# Designing a nanobody against a PadR family transcriptional regulator

Our target is a PadR family transcriptional regulator: MTPRPWLHGFLDLCLLAMLRERPDYGYGLAQRLAAAGVADVPGGTLYPALLRLEQQGLASPSWAPSEAGPRRKYYEITPAGRAALDAQAAEWRGFRDGVDSLIGEHVR

Here is our starting nanobody, numbered sequentially along the chain: QVQLQESGGGLVQPGGSLRLSCAASGTSDGLYAMGWYRQAPGKERELVASIYDDDYTDYAESVEGRFTISRDNVKNTLYLQMNSLKPEDTAMYYCRDIDTDSWGQGTQVTVSS

The predicted pose of the binder on its target:
Amino acid sequence: MTPRPWLHGFLDLCLLAMLRERPDYGYGLAQRLAAAGVADVPGGTLYPALLRLEQQGLASPSWAPSEAGPRRKYYEITPAGRAALDAQAAEWRGFRDGVDSLIGEHVR
Amino acid sequence: QVQLQESGGGLVQPGGSLRLSCAASGTSDGLYAMGWYRQAPGKERELVASIYDDDYTDYAESVEGRFTISRDNVKNTLYLQMNSLKPEDTAMYYCRDIDTDSWGQGTQVTVSS
Repeated sequence: MTPRPWLHGFLDLCLLAMLRERPDYGYGLAQRLAAAGVADVPGGTLYPALLRLEQQGLASPSWAPSEAGPRRKYYEITPAGRAALDAQAAEWRGFRDGVDSLIGEHVR
Repeated sequence: QVQLQESGGGLVQPGGSLRLSCAASGTSDGLYAMGWYRQAPGKERELVASIYDDDYTDYAESVEGRFTISRDNVKNTLYLQMNSLKPEDTAMYYCRDIDTDSWGQGTQVTVSS
């Protein structure tokens, strides 16, 4: 099943926001997205997005022991990532307000 | 530590089939982000297929329609069904756990006329 096109447009924002809160690894980020009710993001979308953030210098990998299992590849937000997050969050708020204005007050 | 052990490789004629297996151990998260990669002599290692925690799959264009990745979460085993094999599929095939960047030792697949 193909993820919705608009999800790809703001997935990076969600990933950077979660990494600002704390470093995490791929599976952990997927669980947090689902728990927040944002989306049930397929791994085929999530893992390429994490690689893209790394390649762009917005997140950097690190290796840390897990208390319950093997070492994991965690991602940490970088200073460039924080700047990108701030910019993308501002764009999202403008977009969100615009869409909400068009939809009106039927959304619960 | 995540430990991965591939099996099922071998010598096969063009048009034949093989099923590769990858037994995983040492992961508390299961097989959430897994892939099969291959490396032919003198070439770079390339992605063949990937599968994620929701059974979403992705394939290299060169194998799409011929190869199928799957997994058995009860057995902690990853599979690659390889049909309509061609000489260019000859390579060492590796299983990878993406979250830990762990690799198996590989299993050789040789497709020769």

Every structure and outcome we discuss is computed, not measured.

## Y to G at position 32

Once Y to G at position 32 is in the sequence, predicted affinity is lower. Glycine strips an aromatic ring from CDR1 and loosens the backbone. Neither version docks reliably, so contacts cannot tell us why it loses.

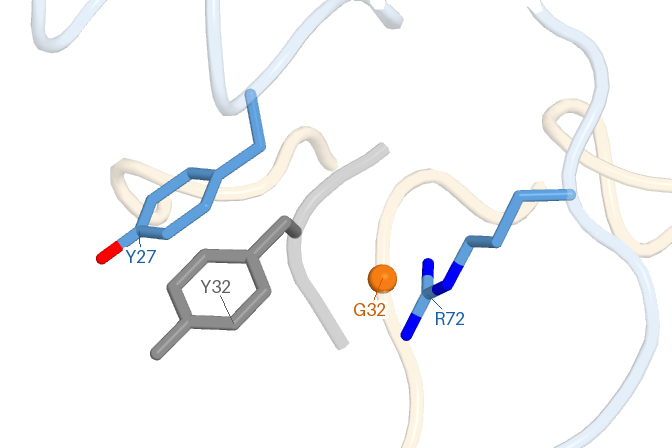
Y to G at position 32 with target Y27 and R72; close-ups show the old side chain gray, the new orange and target residues blue. Here and below, any dashes link polar atoms that lie close in one sampled model; the description keeps to bonds found in a majority of the models.

## D to E at position 99

Relative to the running best, still our starting design, D to E at position 99 seems to leave predicted complex formation unaffected. The CDR3 acid grows by one carbon, and the pose stays uncertain. We keep aspartate.

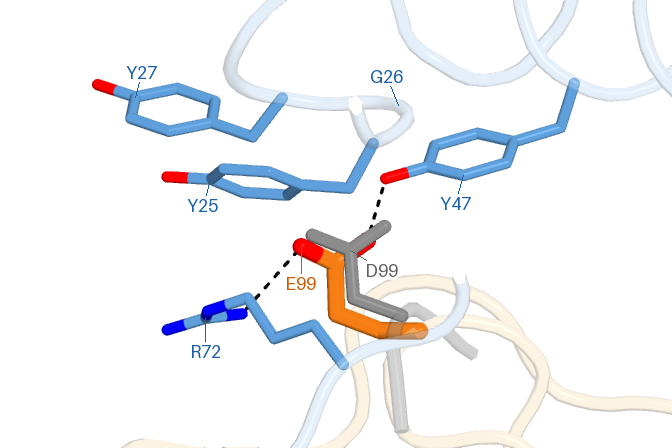
D to E at position 99, with target Y25, Y27, Y47 and R72.

## A to V at position 33

The variant with A to V at position 33 is predicted to bind more weakly than the running best. Perhaps this CDR1 site lacks room for branching, but we have no trustworthy pose to check.

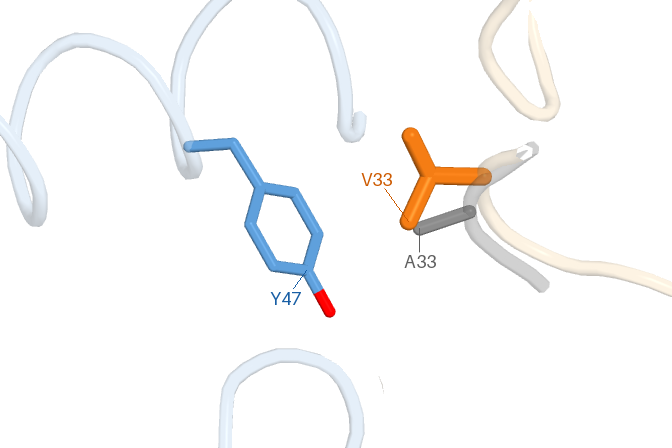
A to V at position 33, with target Y47.

## Y to L at position 56

Taken on its own, Y to L at position 56 appears binding-neutral in the model. Trading this CDR2 ring for an aliphatic group leaves the docking unresolved, and we keep tyrosine.

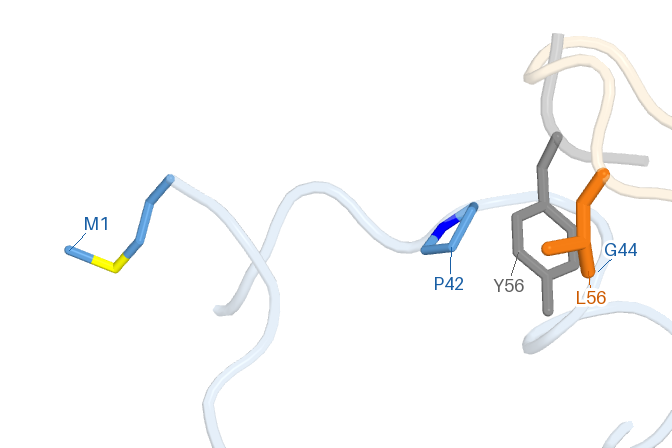
Y to L at position 56, with target M1, P42 and G44.

## Y to Q at position 52, Y to M at position 56, D to S at position 99

Our model suggests that these three changes together hinder recognition of the target. CDR2 loses two rings and CDR3 a charge. With no dependable pose on either side, we cannot apportion the blame.

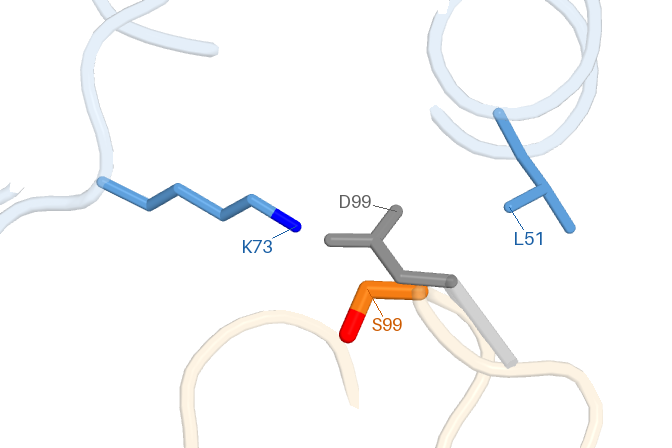
D to S at position 99, with target L51 and K73 and the old binder laid onto the new pose.

## Y to R at position 56

Once Y to R at position 56 is in place, expected affinity is about unchanged. We do now get a pose: the arginine rests against target G44 and hydrogen-bonds to T45. But it also approaches target R4, and repulsion may offset those gains. Our starting design stays.

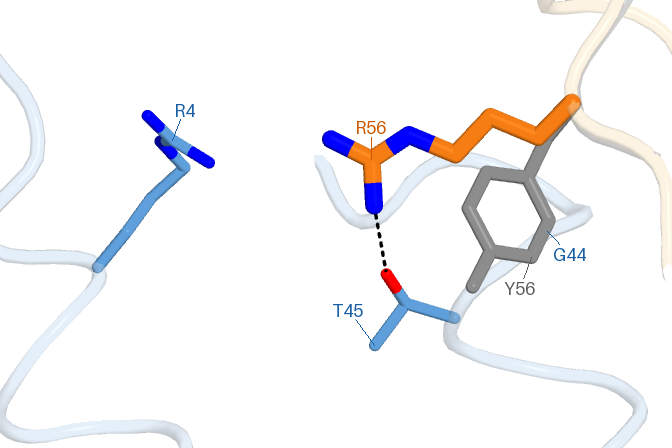
Y to R at position 56, with target R4, G44 and T45 and the old binder laid onto the new pose.

## D to N at position 53

Relative to the running best, D to N at position 53 seems to favor complex formation in the model. Where the docking was uncertain, we now see this CDR2 asparagine hydrogen-bonding to the backbone of target G43. A neutral amide is plausibly easier to bury here than a charged acid. We carry it forward.

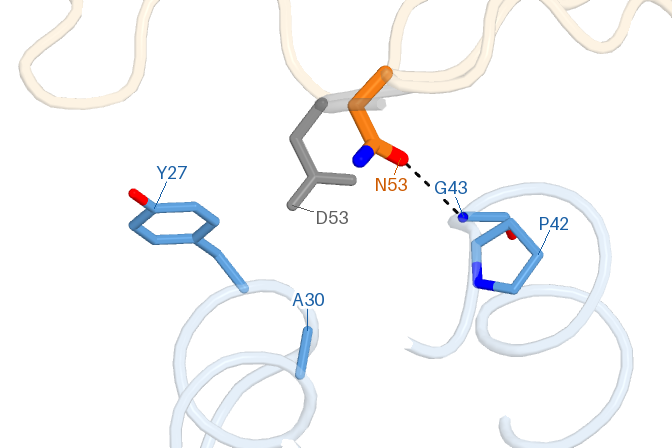
D to N at position 53, with target Y27, A30, P42 and G43.

## G to V at position 26, D to I at position 54, D to L at position 99

This triple variant is expected to bind far more weakly than the running best. Consider what it replaces. Binder G26 only grazes target P70, but binder D54 meets target P42 and hydrogen-bonds to the G44 backbone. Binder D99 lies against target Y25 and Y47, hydrogen-bonding to Y47 and the backbones of Y27 and K73.

Hydrophobic side chains cannot supply the acids' hydrogen bonds, which may be why the pose becomes unreliable, though no single change is isolated. We discard all three.

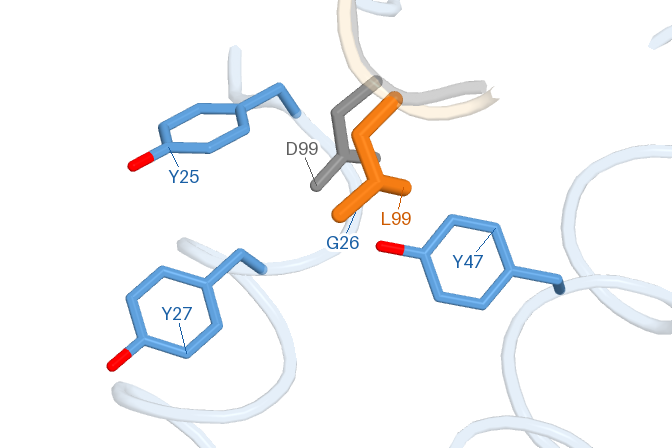
D to L at position 99, with target Y25, G26, Y27 and Y47 and the variant laid onto the earlier design's pose.

## N to F at position 53

Taken on its own, N to F at position 53 appears to favor predicted binding. We give up asparagine's hydrogen bond for a ring that nestles among target Y27, A30, G43, L46 and Y47. From acid to amide to phenyl, the trend suggests a pocket that rewards nonpolar surface.

The neighbors adjust, too. Binder D54 now bonds to the target G43 backbone, and binder S28 switches from target R72 to the A68 backbone. Binder D29 and Y32 lose contact with target Y27 and Y47, respectively. F53 joins the running best.

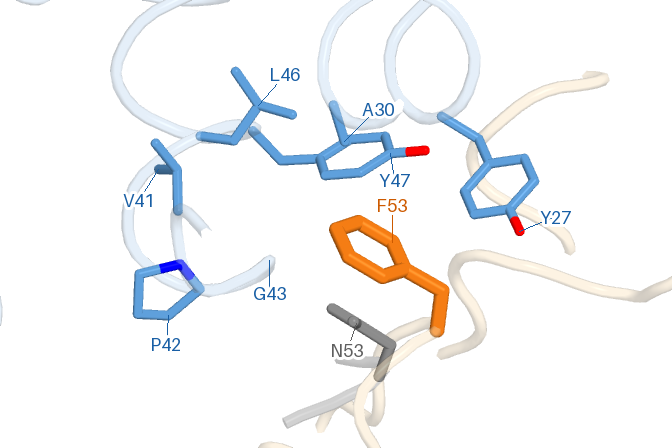
N to F at position 53, with target Y27, A30, G43, L46 and Y47.

## D to E at position 99, alongside F53

Our model suggests that D to E at position 99 hardly affects recognition in this background. Glutamate keeps aspartate's contacts, adding a salt bridge to target R72 and hydrogen bonds to the target's G26 and Y27 backbone. Binder Y32 gains contact with R72, while binder I98 loses target Y47. Notice that extra contacts need not improve the prediction. Aspartate stays.

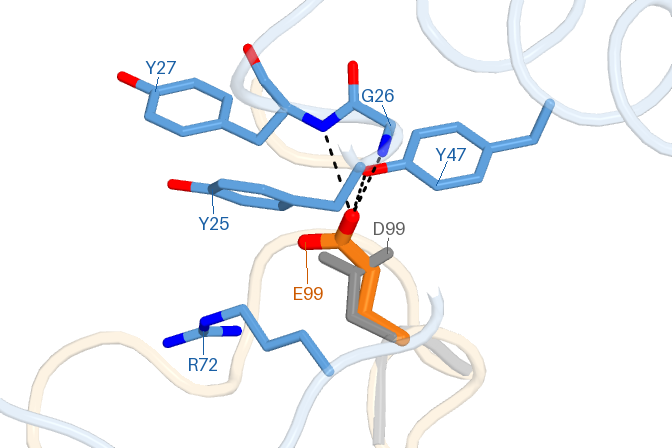
D to E at position 99, with target Y25, G26, Y27, Y47 and R72.

## Y to L at position 52

Once Y to L at position 52 is in the sequence, predicted affinity is far lower. This CDR2 tyrosine lies across target G43, G44 and Y47; with leucine, we lose a credible pose. Glycines expose backbone that a flat ring can cover, so hydrophobicity alone is probably insufficient.

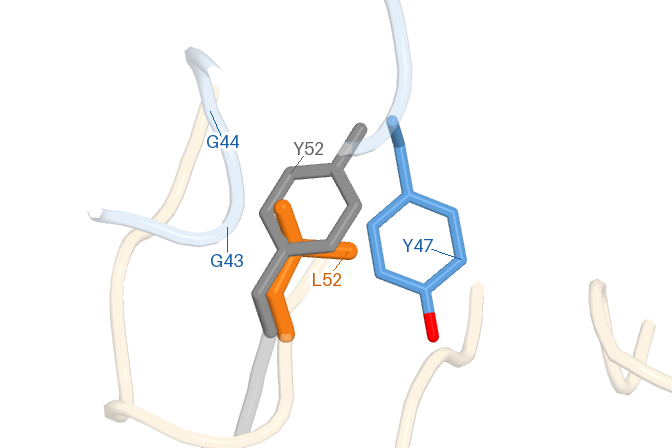
Y to L at position 52, with target G43, G44 and Y47.

## Y to S at position 52

Relative to the running best, Y to S at position 52 seems to strongly disfavor modelled complex formation. Serine offers a hydroxyl but cannot span the same patch, and again the docking is uncertain. Both replacements point to the ring's importance, so we keep Y52.

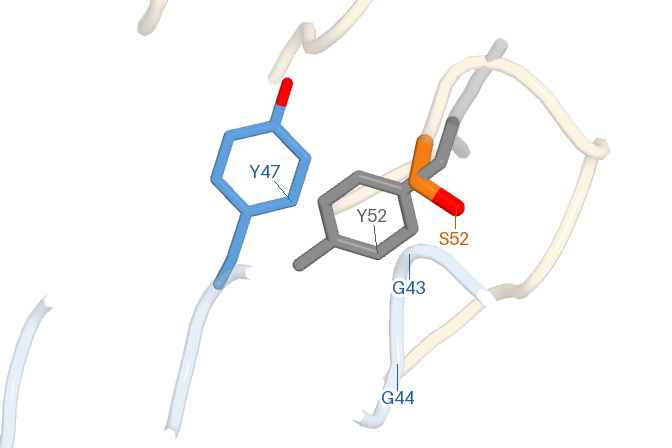
Y to S at position 52, with target G43, G44 and Y47.

## D to E at position 29

The variant with D to E at position 29 is predicted to bind on par with the running best. This CDR1 acid loses some close contact with target R72 but keeps the salt bridge, suggesting that either length serves. We retain aspartate.

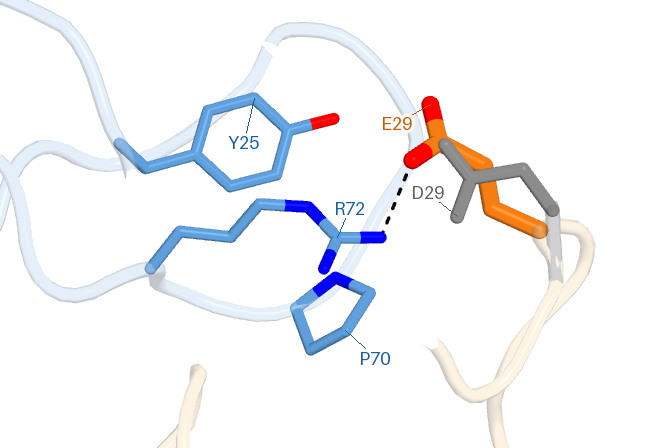
D to E at position 29, with target Y25, P70 and R72.

## D to S at position 58

Taken on its own, D to S at position 58 is predicted to be binding-neutral. Neither side chain at this CDR2 position touches the target consistently, which probably explains the indifference. We leave it as aspartate.

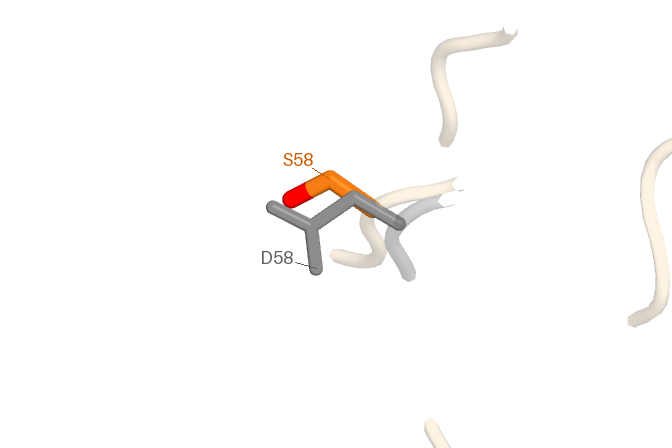
D to S at position 58, with no target residue close enough to draw.

## A to S at position 33, F to Y at position 53, D to W at position 99

Our model suggests that this combination severely hinders recognition. All three original residues touch target Y47, and the variant no longer docks convincingly. We have added hydroxyls at two nonpolar contacts and replaced a hydrogen-bonding acid with a bulky ring. Any of these could be responsible, and we keep none.

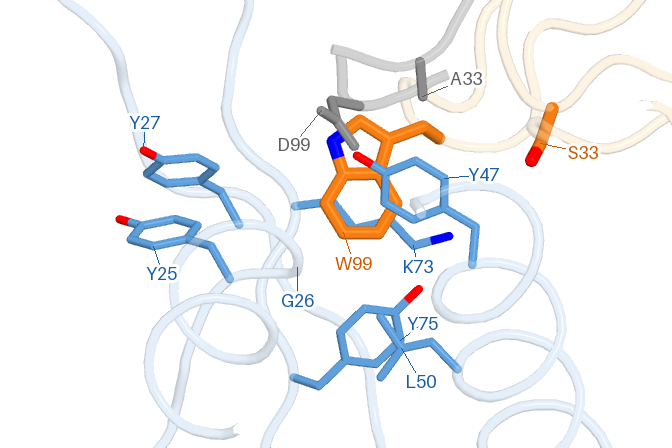
D to W at position 99 and A to S at position 33, with target Y25, Y27, Y47 and K73.

## S to I at position 28, Y to D at position 56, D to E at position 99

Once these three changes are in the sequence, predicted affinity is far higher, and we adopt them all. Binder I28 gives up serine's bond to the target A68 backbone and finds no steady partner. Binder D56 hydrogen-bonds to the target G44 backbone, where tyrosine simply leaned on that residue. Binder E99 again reaches target R72 and the G26 and Y27 backbone.

Elsewhere, binder Q1 bonds to the target R71 backbone, binder T27 and D29 meet target G69, and binder I98 leaves target Y47. Glutamate alone made little difference, so the gain probably involves position 28, position 56 or the combination; we cannot separate them.

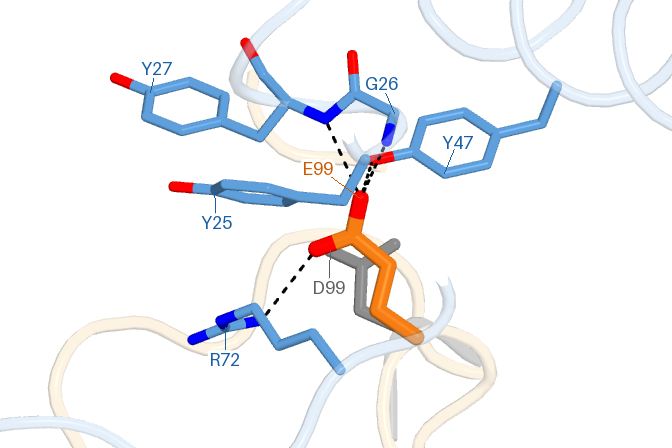
D to E at position 99, with target Y25, G26, Y27, Y47 and R72.

## What this target wants

Our best design carries I28, F53, D56 and E99. It has a confidently modelled interface and is predicted to bind far better than the start: QVQLQESGGGLVQPGGSLRLSCAASGTIDGLYAMGWYRQAPGKERELVASIYFDDDTDYAESVEGRFTISRDNVKNTLYLQMNSLKPEDTAMYYCRDIETDSWGQGTQVTVSS

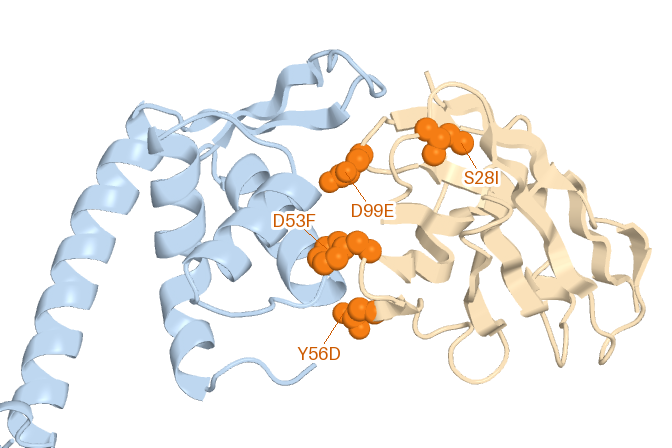
The final complex, with the target pale blue, the binder pale orange and side chains that differ from the start as orange spheres.

The predictions favor two aromatic anchors in CDR2: Y52 across target G43, G44 and Y47, and F53 in the pocket formed by target Y27, A30, L46 and Y47. Beside them, binder D54 and D56 hydrogen-bond to the exposed backbone of those glycines, although neither is tested alone.

They also favor an acid at binder position 99, bonding to target Y47 and nearby backbone, and accept either acid at position 29, facing target R72. Binder Y32 covers target Y25, Y27 and R72, with little A33 against Y47. The binder's N-terminus, T27 and T100 meet the target loop around P70.

What should we avoid? The predictions argue against losing the ring at binder position 32 or 52, branching at 33, or restoring aspartate at 53. Replacing the acid at 99 with an uncharged residue also looks risky, though we only see that in combination with other changes.